# Shaping a nanobody against a Neobacillus SCP2 protein

The target is an SCP2 domain-containing protein from Neobacillus, possibly a single domain of it. The site of interest spans one face of an N-terminal helix, the neighboring strands and their loops. Nothing here is measured in a laboratory: structures and effects on binding are all computed.

Target sequence: MIMIEILSKFVQALEHQAHVLPLIRKTDLQLHLEVNDQTAVLVFHNGEIFIKPDAVNQLTRFKISGTKDSFKLLLEGKEKLRKLERTGRLEVIAPLRTTLLLESIFYLTRPDDYLEKII

Starting nanobody: QVQLQESGGGLVQAGGSLRLSCTTSGFTFRYDLNSWFRQAPGEEREFVGAISSGSSYRDYADSVKGRFTISRDNAKNTFYLQMNSLKTEDTAVYYCAKWEYGYYGGSFYEYYYWGQGTQVTVSS

Residues are numbered sequentially along each chain, without an antibody numbering scheme. Each step changes the binder and is compared with the current lead, the best design up to that point.

## The binder's CDR loops

Step 1. Is binding lost with Phe29Ile in CDR1 and Tyr57Arg in CDR2?

Result: Yes, predicted binding declines. Two aromatic rings give way to a branched hydrocarbon and a positive charge. Neither this variant nor the starting design can be placed reliably on the target, so contacts offer no explanation.

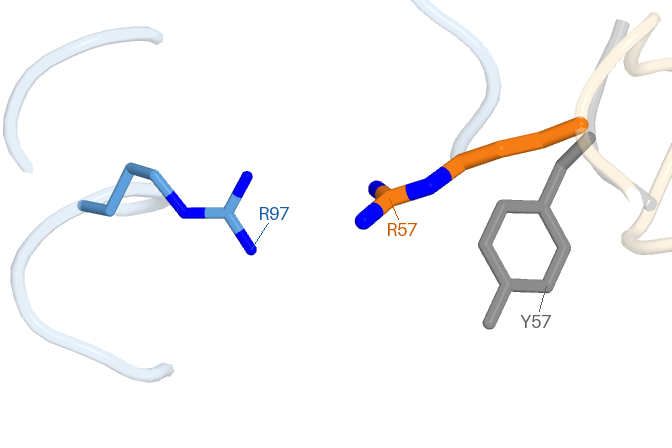
Tyr57Arg near target Arg97, with the old binder overlaid on the new pose, the old side chain in gray, the new in orange and the target in blue. Here and below, any dashes link polar atoms that lie close in one sampled model; some don't hold up in repeat predictions, and the text doesn't count them.

Step 2. Consider Asp32Asn in CDR1 with Gly102Leu and Tyr103Phe in CDR3. Do they raise, lower or preserve binding?

Result: They roughly preserve it in the prediction, and are not kept. Binder Phe103 rests against target Met1, binder Asn32 grazes target Ile51, and Leu102 finds no lasting partner.

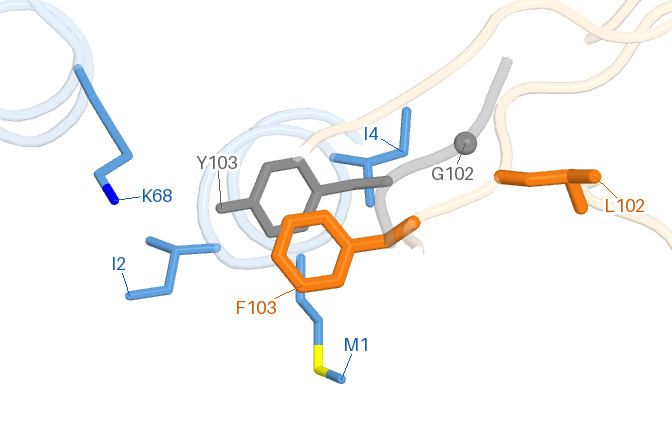
Tyr103Phe and Gly102Leu, with target Met1, Ile2, Ile4 and Lys68.

Step 3. What would you expect from Trp99Lys in CDR3?

Result: Expect weaker binding, likely. A broad ring becomes a flexible, charged chain. Losing hydrophobic surface may matter, but the placement is uncertain both before and after.

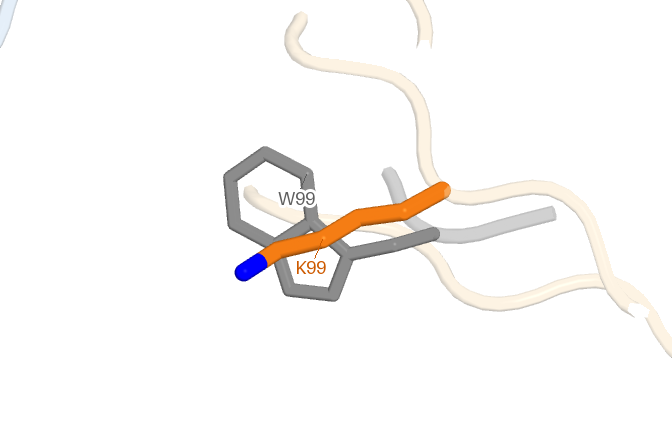
Trp99Lys, with the old binder overlaid on the new pose.

Step 4. Does binding suffer with Tyr57Gly in CDR2 plus Tyr103Phe and Phe108Arg in CDR3?

Result: Yes, computed binding falls. Two rings and a further hydroxyl go and a charge arrives, with no dependable complex to show which matters.

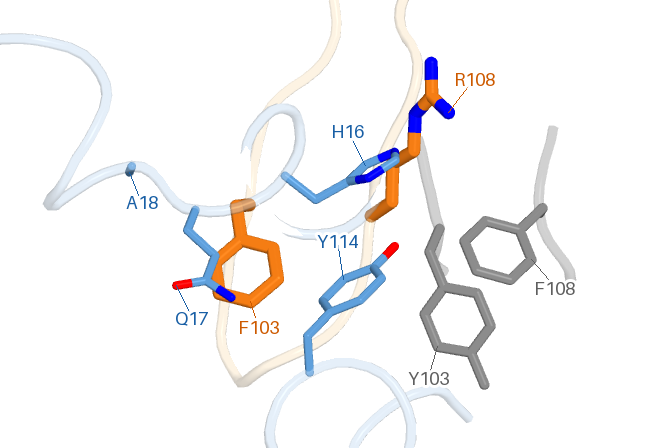
Phe108Arg and Tyr103Phe near target His16, Gln17, Ala18 and Tyr114, with the old binder overlaid.

Step 5. Take Ser56Asn in CDR2 with Trp99Glu in CDR3. Does binding rise, fall or hold?

Result: It is predicted to fall, again without a trustworthy pose. Designs with either charge at position 99 have now fared worse, suggesting a need for the ring, although Asn56 may contribute here.

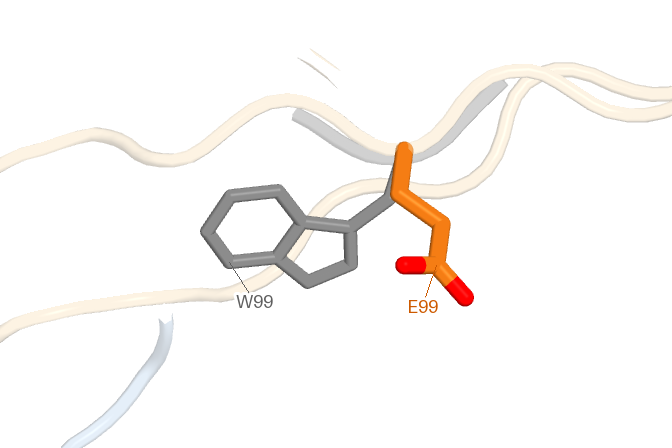
Trp99Glu, with the old binder overlaid on the new pose.

## Position 33 in CDR1

Step 6. What should happen with Leu33Gln?

Result: Expect binding to weaken. A polar amide replaces a hydrophobic side chain of similar size. The position may prefer nonpolar surface, but the pose remains unresolved, and the starting design is still the current lead.

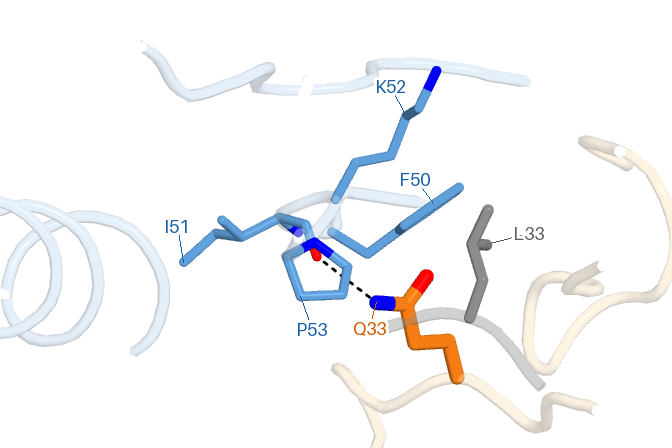
Leu33Gln, with target Phe50, Ile51, Lys52 and Pro53.

Step 7. Is binding lost with Leu33Trp and, in CDR3, Tyr103Phe?

Result: No, predicted binding improves, and both changes carry forward. The binder now has a credible pose, with its Trp33 against target Phe50, Lys52 and Pro53, and its Phe103 against target Ile2, Met3 and Lys68. A wide indole plausibly suits a patch made of two rings and a lysine's hydrocarbon stem, though this step cannot divide the credit between the changes.

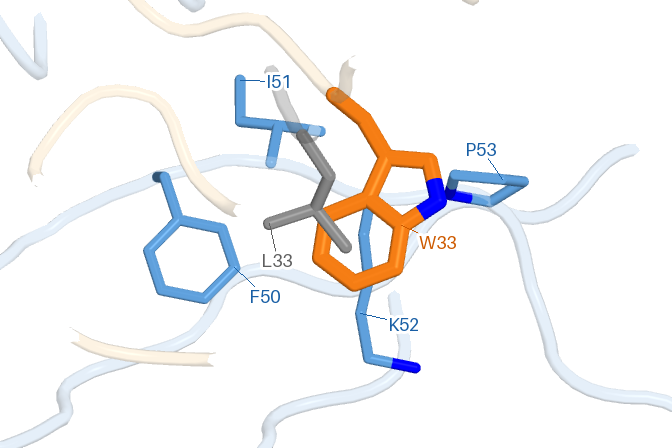
Leu33Trp, with target Phe50, Ile51, Lys52 and Pro53.

## Around target Glu15, Glu48 and Phe50

Step 8. Consider Arg30Lys, Ser55Arg and Glu110Asn, one in each CDR. Do they raise, lower or preserve binding?

Result: They raise modelled binding, and all three join the current lead. The new side chains explain little. Arg30's salt bridge to target Glu15 dwindles to a glancing contact, Arg55 loses serine's faint touch on target Glu48, and position 110 brushes target Met1 and Ile4 instead of Thr39 and Pro53.

The whole binder shifts, however. Its Ser52, Ser53 and Gly54 give up hydrogen bonds to target Glu48, its Trp33 and Tyr101 gain hydrogen bonds to the backbone of target Ile51, and its Phe103 meets target Glu5. This new seating may account for the gain.

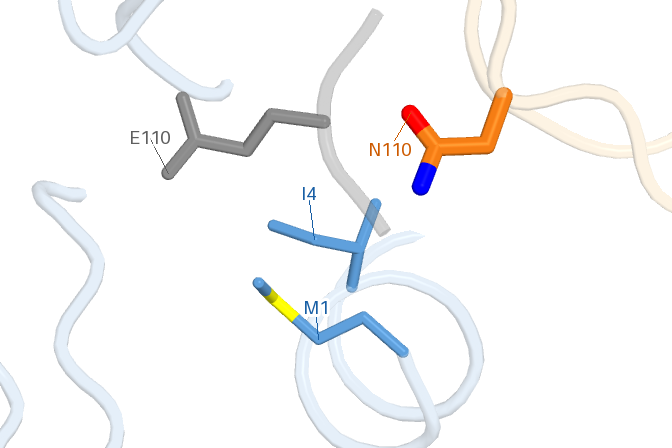
Glu110Asn near target Met1 and Ile4, with the old binder overlaid.

Step 9. What would you expect from Tyr31His in CDR1?

Result: Expect stronger binding, probably, and the change is kept. Tyrosine lies against target Gln12 and hydrogen-bonds to target Glu15. Histidine retains that bond and settles against Glu15 itself, so the smaller polar ring may fit better beside this helix carboxylate.

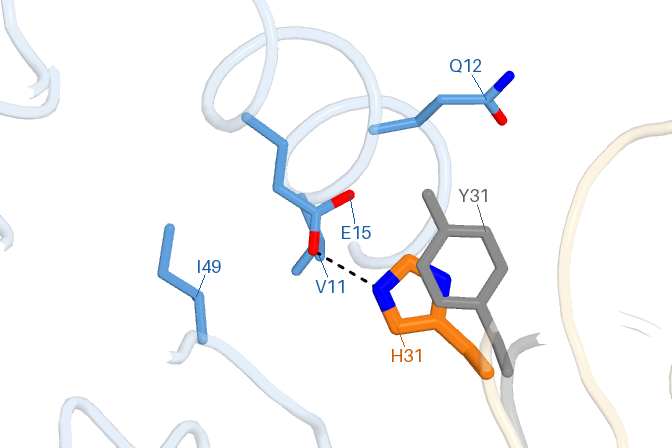
Tyr31His, with target Val11, Gln12, Glu15 and Ile49.

Step 10. Does Ser52Thr in CDR2 cost any binding?

Result: Yes, computed binding declines, and serine stays. Both side chains contact target Phe50, but with threonine, binder Tyr57 loses its hydrogen bond to target Lys52. The added methyl may nudge the loop unfavorably in this sequence context.

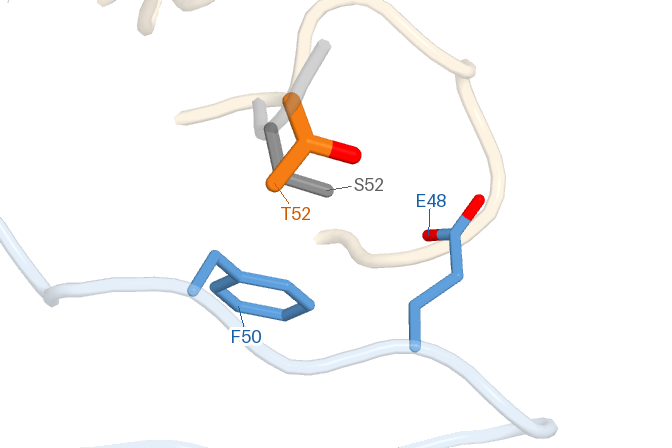
Ser52Thr, with target Glu48 and Phe50.

Step 11. Take Phe29Leu in CDR1. Does binding rise, fall or hold?

Result: It falls in the prediction. Neither residue keeps contact with the target, so the interface gives no reason. Since isoleucine here is also part of a poorer design in step 1, the phenyl ring may support the loop from within.

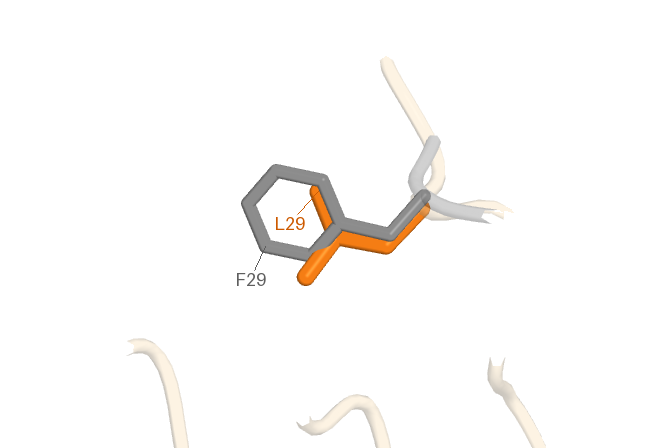
Phe29Leu in the binder.

## Across the target's helix and strands

Step 12. What should happen with Phe103Leu in CDR3?

Result: Expect weaker binding, so phenylalanine remains. Its ring lies along the target helix over Glu5, Ser8 and Lys9, whereas leucine reaches only Lys9. A flat ring probably covers the carbon portions of these polar side chains more fully.

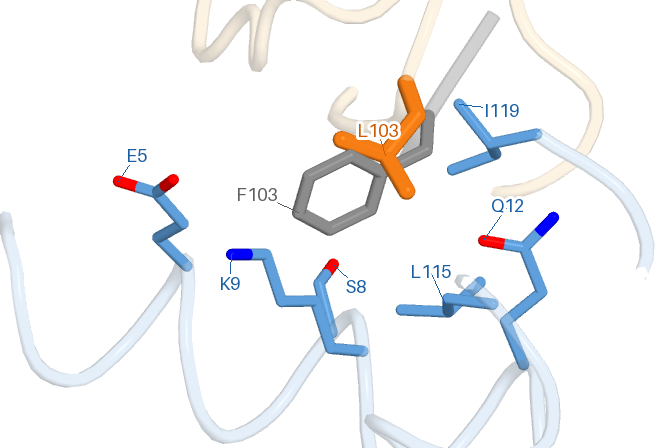
Phe103Leu, with target residues including Glu5, Ser8, Lys9 and Gln12.

Step 13. Is binding lost with Trp33Leu in CDR1?

Result: Yes, modelled binding declines, and tryptophan stays. Leucine still meets target Phe50 and Lys52 but misses Pro53, and the binder moves. Its Tyr57 loses hydrogen bonds to target Gln30 and Lys52, and its Tyr101 loses the bond to the target's Ile51 backbone. New contacts, from binder Phe29 to target Ser8 and Ile51 and from binder His31 to target Val11, apparently do not compensate. This reversal isolates Trp33 and suggests that it anchors the pose.

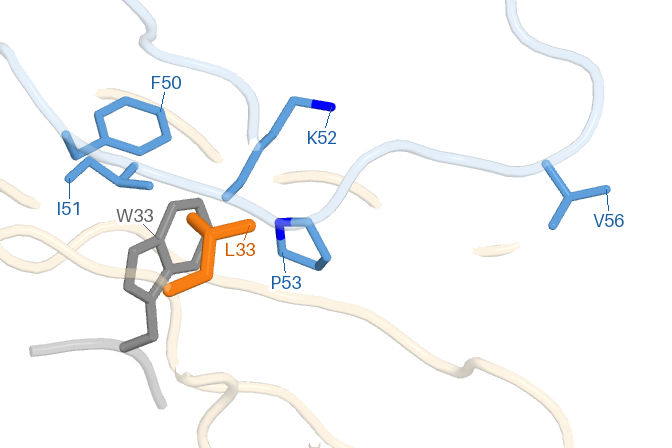
Trp33Leu, with target Phe50, Ile51, Lys52, Pro53 and Val56.

Step 14. Consider Ser52Thr and Ser56Gly in CDR2 with Glu100Gln in CDR3. Do they raise, lower or preserve binding?

Result: They raise predicted binding, and all carry forward. Gly56 gives up serine's hydrogen bonds to target His45 and Glu48, Thr52 stays against target Phe50, and position 100 has no stable partner either way. Binder Tyr57 again loses its bond to target Lys52. In exchange, binder His31 meets target Phe50 and bonds to the backbone of target Ile49, while binder Arg55 bonds to that of target Asn46.

Ser52Thr alone is unfavorable, so its companions must offset or alter its effect. Glycine may let the loop adjust, and glutamine removes a negative charge, but neither is tried separately.

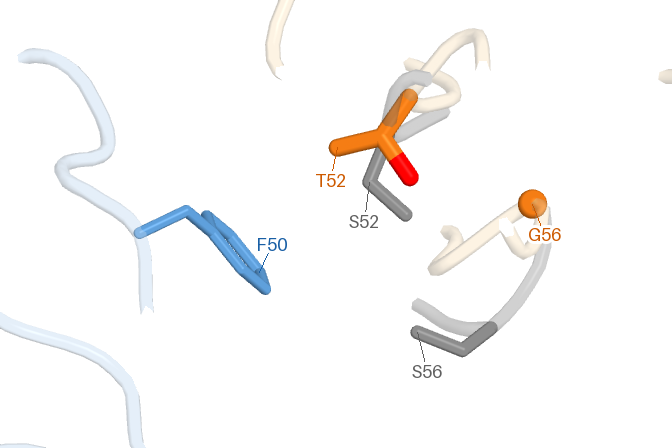
Ser56Gly and Ser52Thr near target Phe50, with the old binder overlaid.

Step 15. What would you expect from Trp33Ile in CDR1 with Trp99Phe and Phe103Tyr in CDR3?

Result: Expect weaker binding, likely, and none is kept. Binder Trp33 covers target Phe50, Lys52 and Pro53, and binder Trp99 covers target Ile4, Ile51, Lys52 and Pro53. Each smaller replacement retains only Pro53, and binder His31 lets go of target Ile49 and Phe50.

Binder Tyr103 trades target Ser8 for Leu115 and hydrogen-bonds to target Glu5 and, through its backbone, Gln12. Binder Tyr112 also reaches target Pro53 and Asp54. The lost tryptophan surface plausibly outweighs these additions, though no single change can be blamed.

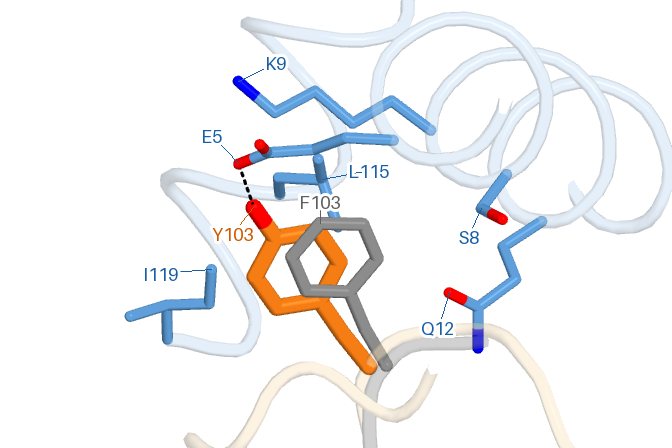
Phe103Tyr, with target residues including Glu5, Lys9, Gln12 and Leu115.

Step 16. Does binding suffer with Asp32Thr in CDR1 and Tyr109Ile in CDR3?

Result: No, computed binding improves, and both are kept. Neither old residue engages the target steadily, nor does Ile109, and Thr32 only skims target Phe50. The effect is probably indirect, as binder Trp33 now presses on target Ile51 and bonds to its backbone. Binder His31 moves its packing from target Glu15 to Gln12 and loses its bond to target Ile49, while binder Tyr57 leaves target Phe50.

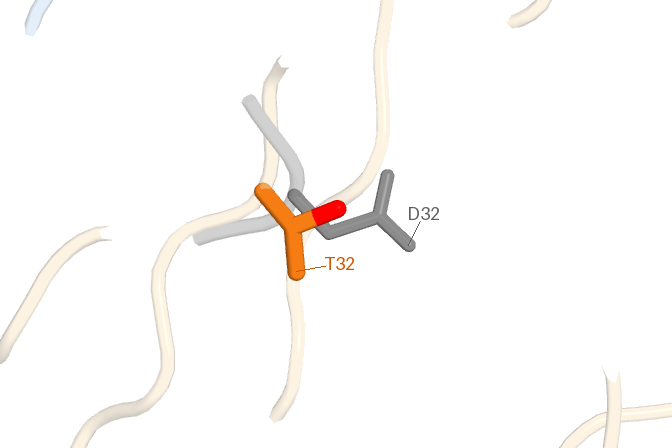
Asp32Thr in the binder.

## The whole interface

The design from step 16 is the best overall, with a confidently modelled interface and far better predicted binding than the start.

Final sequence: QVQLQESGGGLVQAGGSLRLSCTTSGFTFKHTWNSWFRQAPGEEREFVGAITSGRGYRDYADSVKGRFTISRDNAKNTFYLQMNSLKTEDTAVYYCAKWQYGFYGGSFINYYYWGQGTQVTVSS

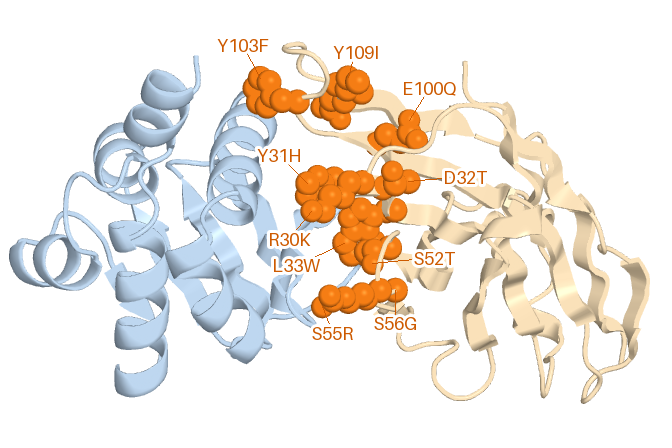
The final complex, with the target in pale blue, the binder in pale orange and side chains that differ from the start as orange spheres.

What does this target want from a binder? The predictions favor large aromatic side chains over its Phe50 to Pro53 stretch. Binder Trp33 has the clearest support, with Trp99 alongside, and Trp33 and Tyr101 both hydrogen-bond to the target's Ile51 backbone. Rings also cover the target helix: binder Phe103 spans Glu5, Ser8, Lys9 and Gln12, and binder Phe108 meets Ile4 and Glu5.

Around this center, the favored design offers polar partners. Its Lys30 and His31 pair with target Glu15, its Arg55 with target Asn46 and Glu48, its Tyr57 with target Gln30, and its Asp59 with target Lys52. Framework Phe37 and Phe47 add nonpolar contact with target Ala55 and Val56.

The predictions argue against smaller side chains at binder position 33, a charge at 99, and leucine in place of phenylalanine at 103 or 29, even though 29 makes no lasting target contact. They also favor judging loop changes in context, since Thr52 is a setback alone yet belongs to the best design.